# Nanobody substitutions against Streptomyces MutT

The target is the 8-oxo-dGTP pyrophosphatase MutT (NUDIX family) from Streptomyces.

Target sequence: MPPEQYAETVMKATAFACLYFTDEHDNPLQLRAVYSRIHPWQLAGGTMDPGERPWETALRECREETGIVFDGPAKLLASVFGQPGREWPYATIGFVFEGGRLTSGQIRSLTLDPAEHDEARVLSMPEWQKLMPRRDFARLEAVVEARRTGTAAFFDSWDWEDQ

Starting nanobody, numbered sequentially along the chain: EVQLVESGGGLVQPGGSLRLSCAASGFTFSKYRMSWVRQAPGKGLEWIGRIKFNGFTTYNPSLKSLVTISRDNSKNTLYLQMNSLRAEDTATYYCARESPSELYGFVPPFYMDYWGQGTTVTVSS

The predicted pose of the binder on its target:
């Protein structure tokens, strides 16, 4: 069986990659998506394009969405697996990387892409809990914990439609 | 009503060049990512590349040496320049508007919510 015929028979996924930043007090940075009512608060990141590795996607999307040119190492905080659902026909694989701590000057100097994000906020975890759907907040909590412990989080099941 | 209309296709000899255009109307063109996609006869869709509102471009690596995407926001027009064309570049070429999905909580996938009818490029000797 030729490899391309075999490849048609196995599980397929799209993938995304993003970077997790905080201020100097470990309050997470998130961007408000202009196109989403349900899940407006997002990390800087995006879908992997053909031929990209996850780290390349994270760096590219970060620069495009925030203006930050991150020069640190590729350090994983979380990986995600999402099953396909009614409105997305493929599984989803995600990578959340460490972006580090931003100074207040860097936060003020963010350059957003207004076609995608109209606001950046840096808030405490209790403040984020009040603004985010419960499951979105649980994912952020795991990323926060992964930075604290040095142990990457893994979400091996996620119901995208139960949000 | 959102409309995307491609033009500039036709018959071209191997090694030749073409510039395709996509006229956009019915939405604020300058606020959207735009993509080019092609479909060769009997084949699946192949993504060519994307341009964001601010001019950032990203290309399919297999095609990046052959194509250049640009936009003129004052004319609501997207362009695809193709060079050194080969027989395997024979396809219907579509422009598409990209929109994000609302289904994700970290980072949504983008998808193409409006498409043109396509313009056909035939490369033959």
């Amino acid at each position: 069986m030729p490899p391309e015929q075999y490849a048609e028979t196995v599980m397929k996924a799209t993938a995304f990659a993003c970077l997790y930043f905080t201020d100097e007090h470990d309050n997470p940075l998130q961007l408000r998506a202009v196109y989403s009512r349900i899940h407006p608060w997002q990390l800087a990141g995006g879908t992997m394009d053909p031929g990209e590795r996850p780290w390349e996607t994270a760096l590219r999307e970060c620069r495009e969405e925030t203006g930050i040119v991150f020069d640190g190492p590729a350090k994983l905080l979380a990986s995600v697996f999402g099953q396909p659902g009614r409105e997305w026909p493929y599984a989803t694989i995600g990578f959340v990387f460490e972006g580090g701590r931003l100074t207040s000057g860097q936060i003020r100097s963010l350059t957003l892409d207004p076609a995608e994000h109209d606001e950046a906020r840096v808030l405490s975890m209790p403040e984020w809990q009040k603004l985010m759907p419960r499951r979105d907040f649980a994912r952020l909590e795991a990323v926060v914990e992964a930075r604290r412990t040095g142990t990457a989080a893994f979400f091996d099941s996620w119901d995208w439609e139960d949000q | 009503e959102v409309q995307l209309v491609e033009s500039g296709g036709g018959l071209v000899q191997p090694g030749g060049s073409l510039r395709l255009s996509c006229a956009a109307s019915g939405f604020t063109f300058s606020k959207y990512r735009m993509s080019w996609v092609r479909q060769a006869p009997g084949k699946g869709l192949e993504w060519i590349g994307r341009i964001k509102f601010n001019g950032f471009t990203t290309y399919n690596p297999s095609l990046k040496s052959l194509v250049t995407i640009s936009r003129d926001n004052s004319k609501n027009t997207l362009y695809l320049q193709m060079n050194s064309l080969r027989a395997e570049d024979t396809a219907t070429y579509y422009c598409a508007r990209e929109s994000p999905s609302e289904l994700y909580g970290f980072v949504p996938p983008f998808y193409m919510d409006y498409w043109g009818q396509g313009t056909t490029v035939t490369v033959s000797s």

Every structure and binding outcome here comes from prediction, and none has been measured.

## Mutant 1: Y104N/P108S

Both substitutions fall in CDR3. Y104 lies against target W88, T92 and W160 and hydrogen-bonds to T92, while P108 rests on target Y35 and Q42.

Against the starting design, Y104N/P108S is predicted to make a better binder, and it becomes the incumbent. N104 touches target W158 instead. S108 keeps target Y35 and hydrogen-bonds to Q42 through both side chain and backbone. Satisfying that amide may help, though the substitutions' effects cannot be separated.

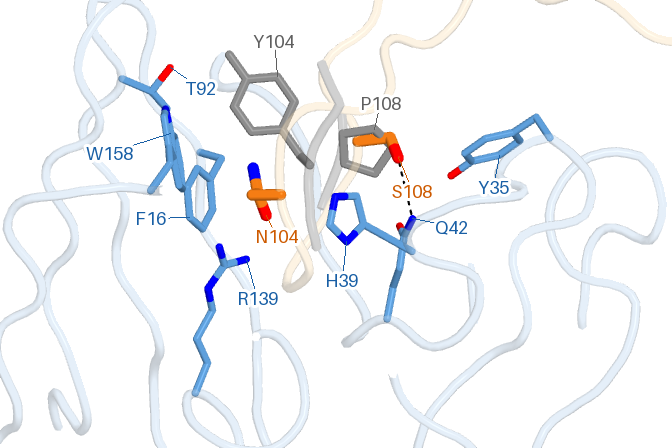
Y104N/P108S near target Y35, Q42, T92 and W158, with old side chains gray, new ones orange and target residues blue. Each close-up shows one of several predicted models, with close polar atoms joined by dashes; some don't hold up in repeat predictions, and the text doesn't count them.

## Mutant 2: S101L/E102D

In CDR3, S101 touches target W88. E102 contacts target S36 and I38, hydrogen-bonding to S36 and the backbone of R37 and I38.

After S101L/E102D, the predicted affinity is higher, and both are carried forward. L101 stays on target W88, D102 keeps the hydrogen bonds, and binder N104 gains bonds to target R139 and the W160 backbone. Leucine may cover the indole better, or the shorter acid may hold the loop with less flexibility to lose.

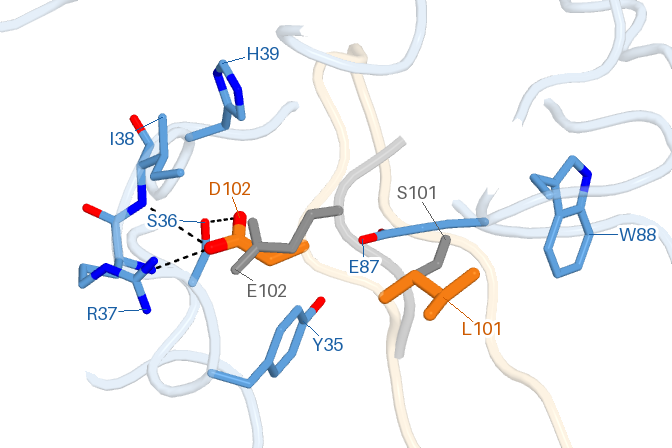
S101L/E102D beside target S36, R37, I38 and W88.

## Mutant 3: R33K/F56R

R33 in CDR1 forms a salt bridge with target E116, and F56 in CDR2 leans on target E64.

In the model, R33K/F56R greatly destabilizes the complex, so the incumbent stands. K33 keeps the bridge and R56 hydrogen-bonds to the target E64 backbone, but binder N104 loses its bonds to target R139 and W160. Despite the nearby acid, a flexible cation may be a poor replacement for the flat ring at 56; R33K could also contribute.

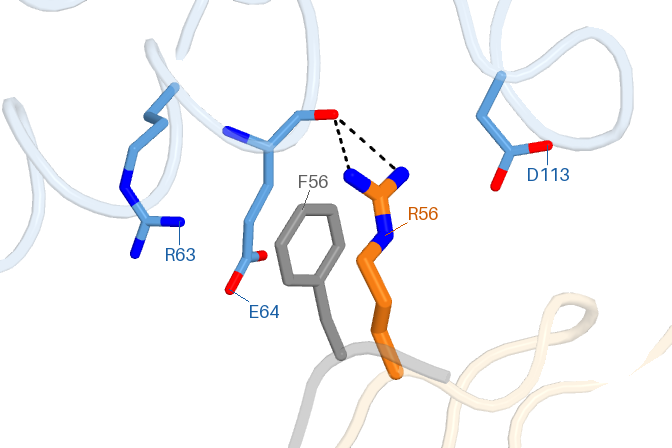
F56R beside target R63, E64 and D113.

## Mutant 4: F53Y/N104Y

F53 in CDR2 touches target D113 and A115. N104 contacts target H39 and hydrogen-bonds to R139 and, through its own backbone, to W158 and W160.

Computed affinity for F53Y/N104Y is essentially unaltered, and neither is kept. Y53 additionally reaches target E116, while Y104 lies against target H39, D136 and R139 without the hydrogen bonds. Broader packing may offset the lost polar contacts.

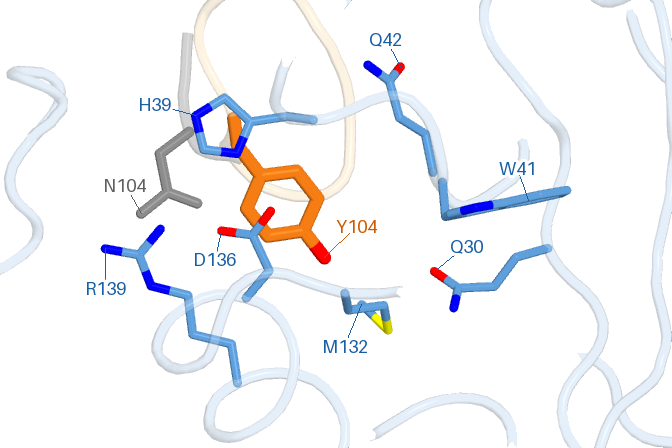
N104Y among target H39, D136 and R139.

## Mutant 5: F106N/S108V

F106 in CDR3 fills a pocket of target F16, L43, V80, V96, R139, V143, F155 and W158, pairing its backbone with that of L43. S108 touches target Y35 and hydrogen-bonds to Q42.

F106N/S108V is predicted to weaken affinity sharply and is dropped. N106 retains only target W158, and V108 keeps target Y35 without the Q42 bond. A small amide probably leaves the greasy pocket unfilled, and the missing hydroxyl at 108 may add to the cost.

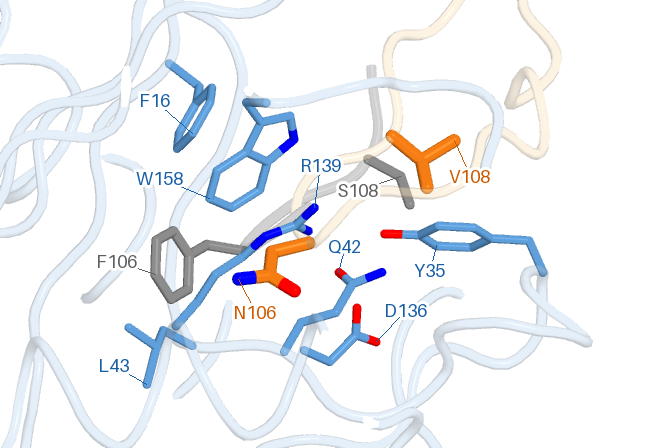
F106N/S108V with target F16, Y35, Q42, L43 and W158.

## Mutant 6: F53A

This substitution removes the CDR2 ring that rests on target D113 and A115.

The F53A variant is expected to bind more tightly than the incumbent and replaces it. A53 only grazes those residues, but binder N54 now meets target D113, and binder D102 gains target I38 and a bond to the H39 backbone. Binder N104 loses its bonds to target R139 and W160. Less bulk may let the loops settle, though these mixed changes do not clearly explain the gain.

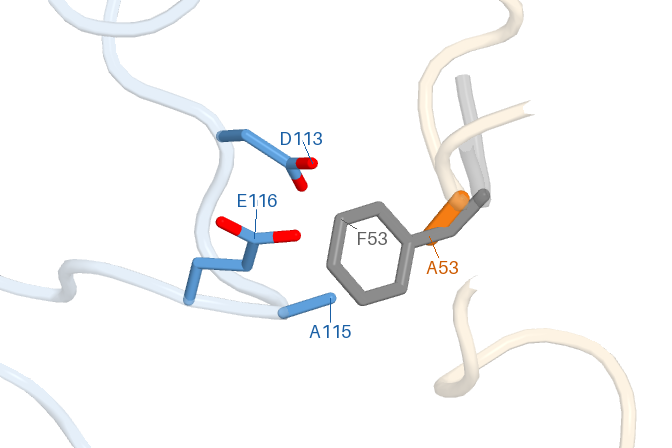
F53A beside target D113, A115 and E116.

## Mutant 7: N54S/N104S

N54 in CDR2 touches target D113, and N104 in CDR3 now sits against target W158 and W160.

Against the incumbent, N54S/N104S is predicted to give a better binder, and both are kept. S54 stays on target D113. S104 touches target H39, hydrogen-bonds to R135, D136 and R139, and pairs with the W160 backbone. A compact hydroxyl seems to suit this charged cluster, although N54S may share the credit.

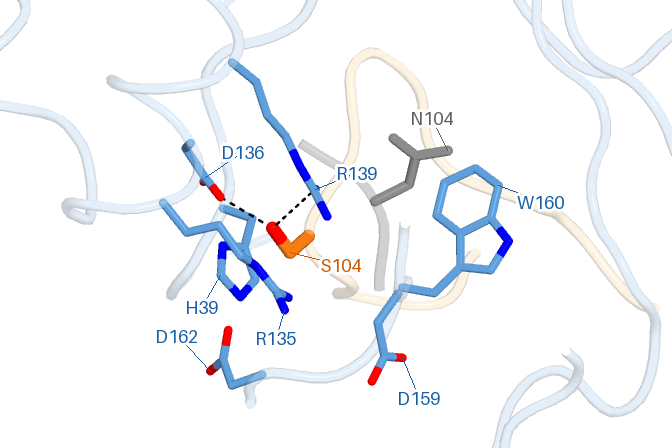
N104S among target H39, R135, D136, R139 and W160.

## Mutant 8: F56R/F106W

F56 lies across target R63 and E64. F106 occupies the hydrophobic pocket, its backbone bonded to target L43.

After F56R/F106W, the modelled affinity is far lower, and the incumbent remains. R56 loses target R63. W106 stays in the pocket and reaches target V80 and W160, but loses L43. Arginine may be unwelcome next to target R63, or the larger ring may unseat the backbone pairing.

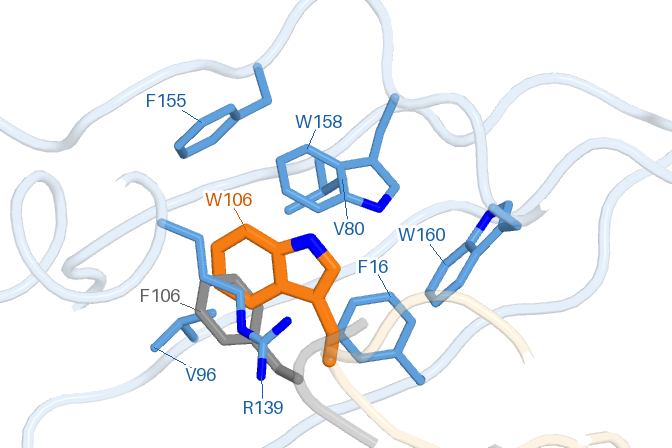
F106W among target F16, V80, V96, F155 and W160.

## Mutant 9: K31N/F106W

K31 in CDR1 only brushes target A115. F106 again starts in the pocket, paired with target L43.

In the model, K31N/F106W leaves the complex about as stable, and it is not adopted. N31 remains peripheral, while W106 fits the pocket and this time preserves the bond to target L43. Tryptophan thus appears tolerable, which points to F56R as the likelier liability in mutants 3 and 8.

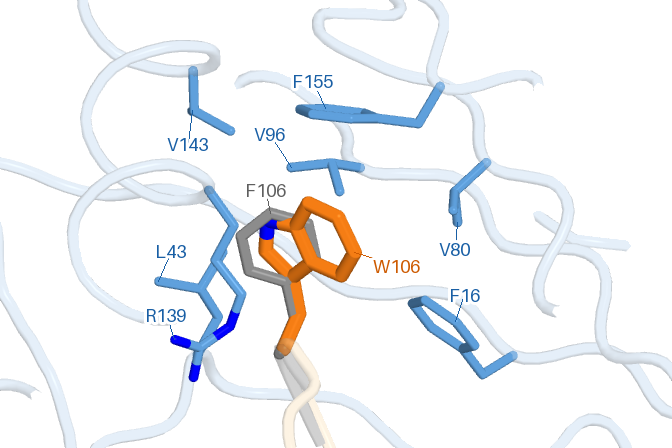
F106W with target F16, L43, V80, V96 and F155.

## Mutant 10: P100A/L103K

In CDR3, P100 rests on target Y35, and L103 touches target E87 and W160.

Predicted affinity for P100A/L103K is roughly unaltered, so the incumbent holds. A100 keeps target Y35. K103 adds a salt bridge to target E87 and a hydrogen bond to the W160 backbone. These may only repay the cost of desolvating and ordering a lysine.

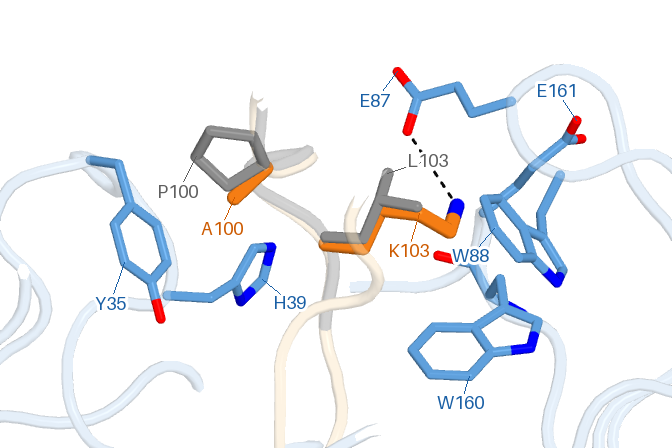
P100A/L103K near target Y35, E87 and W160.

## Mutant 11: F106R/V107Y

F106 fills the pocket, and its CDR3 neighbor V107 lies on target F16, G45 and G46.

F106R/V107Y weakens the computed affinity and is set aside. R106 touches only target W158 and sits near the like charge of R139. Y107 spreads onto target C18, Q42 and L43, with hydrogen bonds to L43 and T47. Those additions probably cannot make up for exchanging a buried ring for a charge.

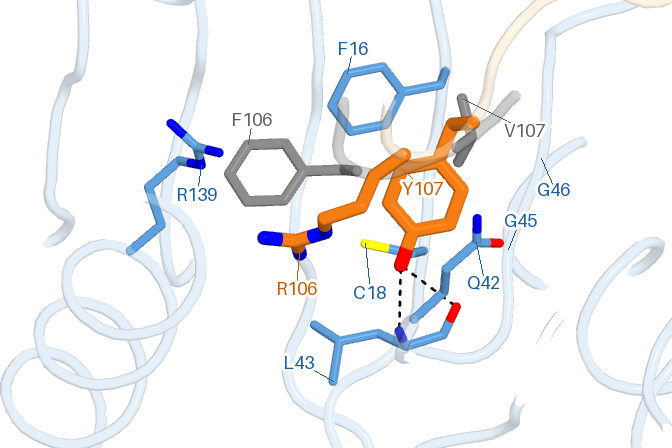
F106R/V107Y near target F16, L43, G45 and R139, with the old binder laid onto the new pose.

## Mutant 12: T58Y/D102T

T58 in CDR2 touches target D49 and R60. D102 sits on target S36 and hydrogen-bonds to the backbone of R37, I38 and H39.

The T58Y/D102T variant is expected to bind about as well as the incumbent, which stays. Y58 adds target E52 and a bond to the P50 backbone. T102 touches target Y35 and S36 but gives up the backbone bonds. A gain at one site may cancel a loss at the other.

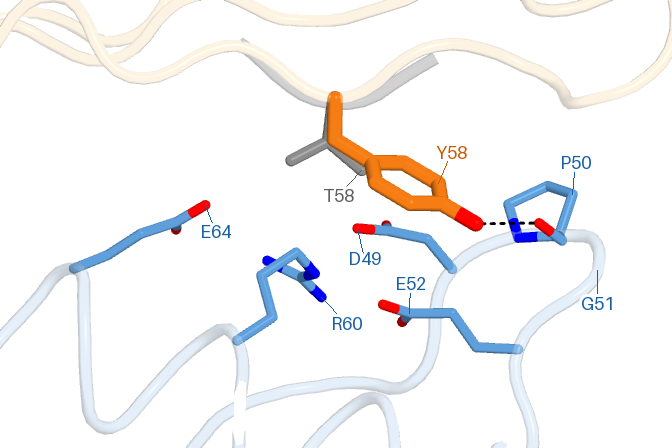
T58Y beside target D49, P50, E52 and R60.

## Mutant 13: P100I/S108Y

P100 and S108 both contact target Y35, and S108 also hydrogen-bonds to target Q42.

Against the incumbent, P100I/S108Y is predicted to make a poorer binder and is not kept. I100 stays on target Y35. Y108 leaves it, trading the target Q42 bond for bonds to S36 and the H39 backbone, while binder D102 loses its own bond to that backbone. Extra bulk at either position may disturb how CDR3 sits.

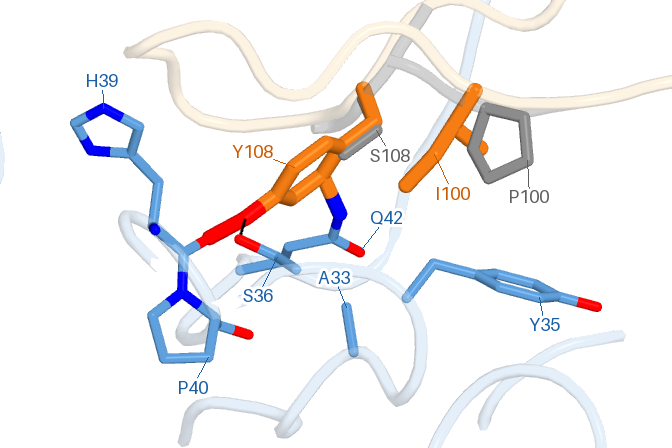
P100I/S108Y among target Y35, S36, H39 and Q42.

## Mutant 14: V107T

V107 covers target F16, G45 and G46, and threonine replaces one of its methyl groups with a hydroxyl.

After V107T, the predicted affinity is about the same, and valine is retained. T107 keeps the target glycines but loses F16. Similar size and branching seem sufficient here, even with added polarity.

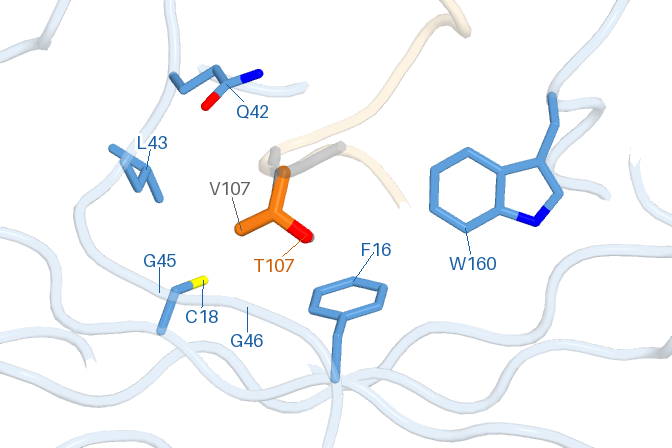
V107T beside target F16, G45 and G46.

## Mutant 15: P100V/S108V

P100 and S108 again start against target Y35, with the serine bonded to target Q42.

In the model, P100V/S108V destabilizes the complex, and the incumbent stands. Both valines touch target Y35, but the Q42 bond disappears, as in mutant 5. That loss may be responsible, as may a branched residue at 100 altering the loop's shape.

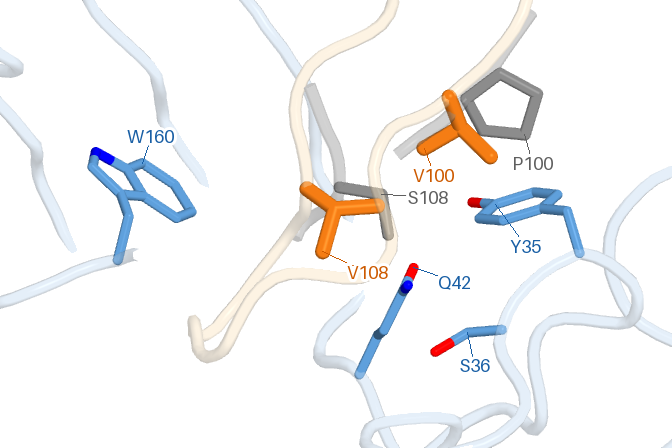
P100V/S108V near target Y35, S36 and Q42.

## Mutant 16: R33H/F56N

R33 pairs with the charge of target E116, and F56 covers target R63 and E64.

R33H/F56N is predicted to weaken affinity, so neither is carried forward. H33 contacts target E116 with a hydrogen bond in place of the salt bridge, and N56 loses target R63. Weaker charge pairing, the missing ring or both could account for the result.

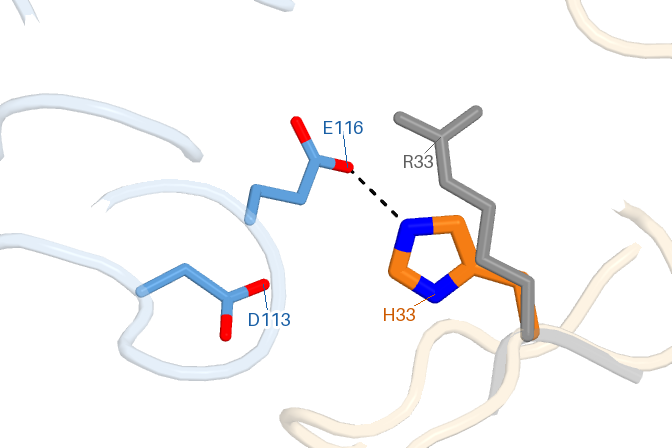
R33H beside target D113 and E116.

## Mutant 17: T58Q/P100V

T58 lies against target D49 and R60, and P100 against target Y35.

The T58Q/P100V variant is expected to bind less tightly than the incumbent and is dropped. Both positions keep their contacts and Q58 adds a hydrogen bond to target E52, while binder K52 stops packing against target E64. The contacts explain little, though the recurrence of P100V suggests a conformational cost.

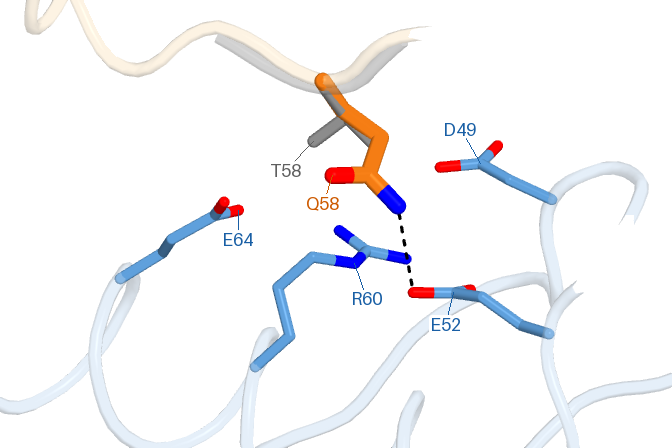
T58Q among target D49, E52, R60 and E64.

## Mutant 18: P100V/F106V

P100 touches target Y35, while F106 reaches across the pocket to target V96, V143 and F155.

Against the incumbent, P100V/F106V is predicted to give a poorer binder and is not adopted. V100 keeps target Y35. V106 preserves the backbone bond to target L43 but packs against only F16 and W158. Valine is probably too short for the pocket, although P100V may share the blame.

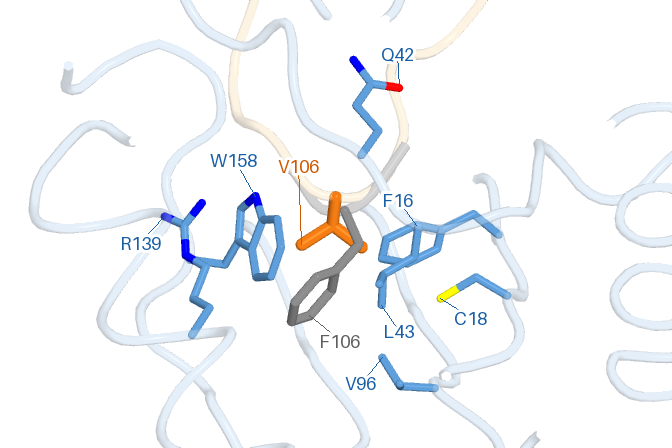
F106V with target F16, L43, V96 and W158.

## The final design

The overall best is mutant 7, which differs from the start by F53A/N54S/S101L/E102D/Y104S/P108S. It is predicted to bind far better than the starting nanobody, and its interface is modelled with confidence.

Final sequence: EVQLVESGGGLVQPGGSLRLSCAASGFTFSKYRMSWVRQAPGKGLEWIGRIKASGFTTYNPSLKSLVTISRDNSKNTLYLQMNSLRAEDTATYYCARESPLDLSGFVSPFYMDYWGQGTTVTVSS

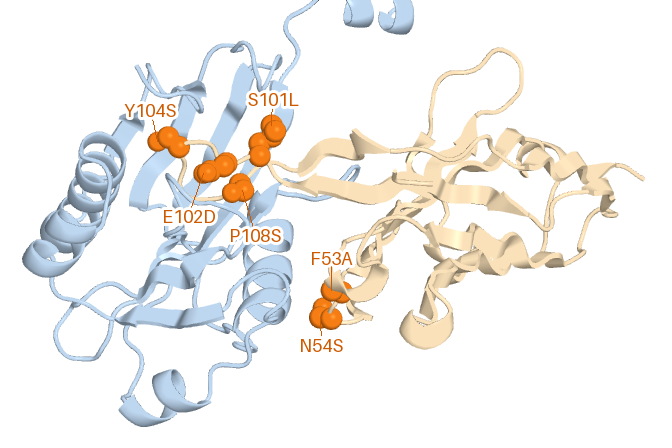
The whole final complex, with the target pale blue, the binder pale orange and side chains that differ from the start as orange spheres.

## What this target wants from a binder

The predictions favor a CDR3 anchored by an aromatic residue at 106, phenylalanine or apparently tryptophan, filling the pocket around target F16, V96 and F155 while pairing with the L43 backbone. Around it they favor small polar side chains: serine at 104 for target R135, D136 and R139, serine at 108 for target Q42, and aspartate at 102 for the target backbone from R37 to H39. Binder L101 and P109 cover target W88, position 107 accepts valine or threonine, and position 100 accepts proline or alanine.

Outside CDR3, the favored binder meets target acids with bases: R33 with target E116, R50 with target D49, and K52 with target E61 and E64. It keeps phenylalanine at 56 and has alanine at 53, the only gain traced to a single substitution.

The predictions disfavor small or charged residues at 106, arginine or asparagine at 56, valine or isoleucine at 100, and valine or tyrosine at 108, although all these warnings rest on paired substitutions. Extra contacts from 58 or 103 bring no predicted gain in the pairs tried.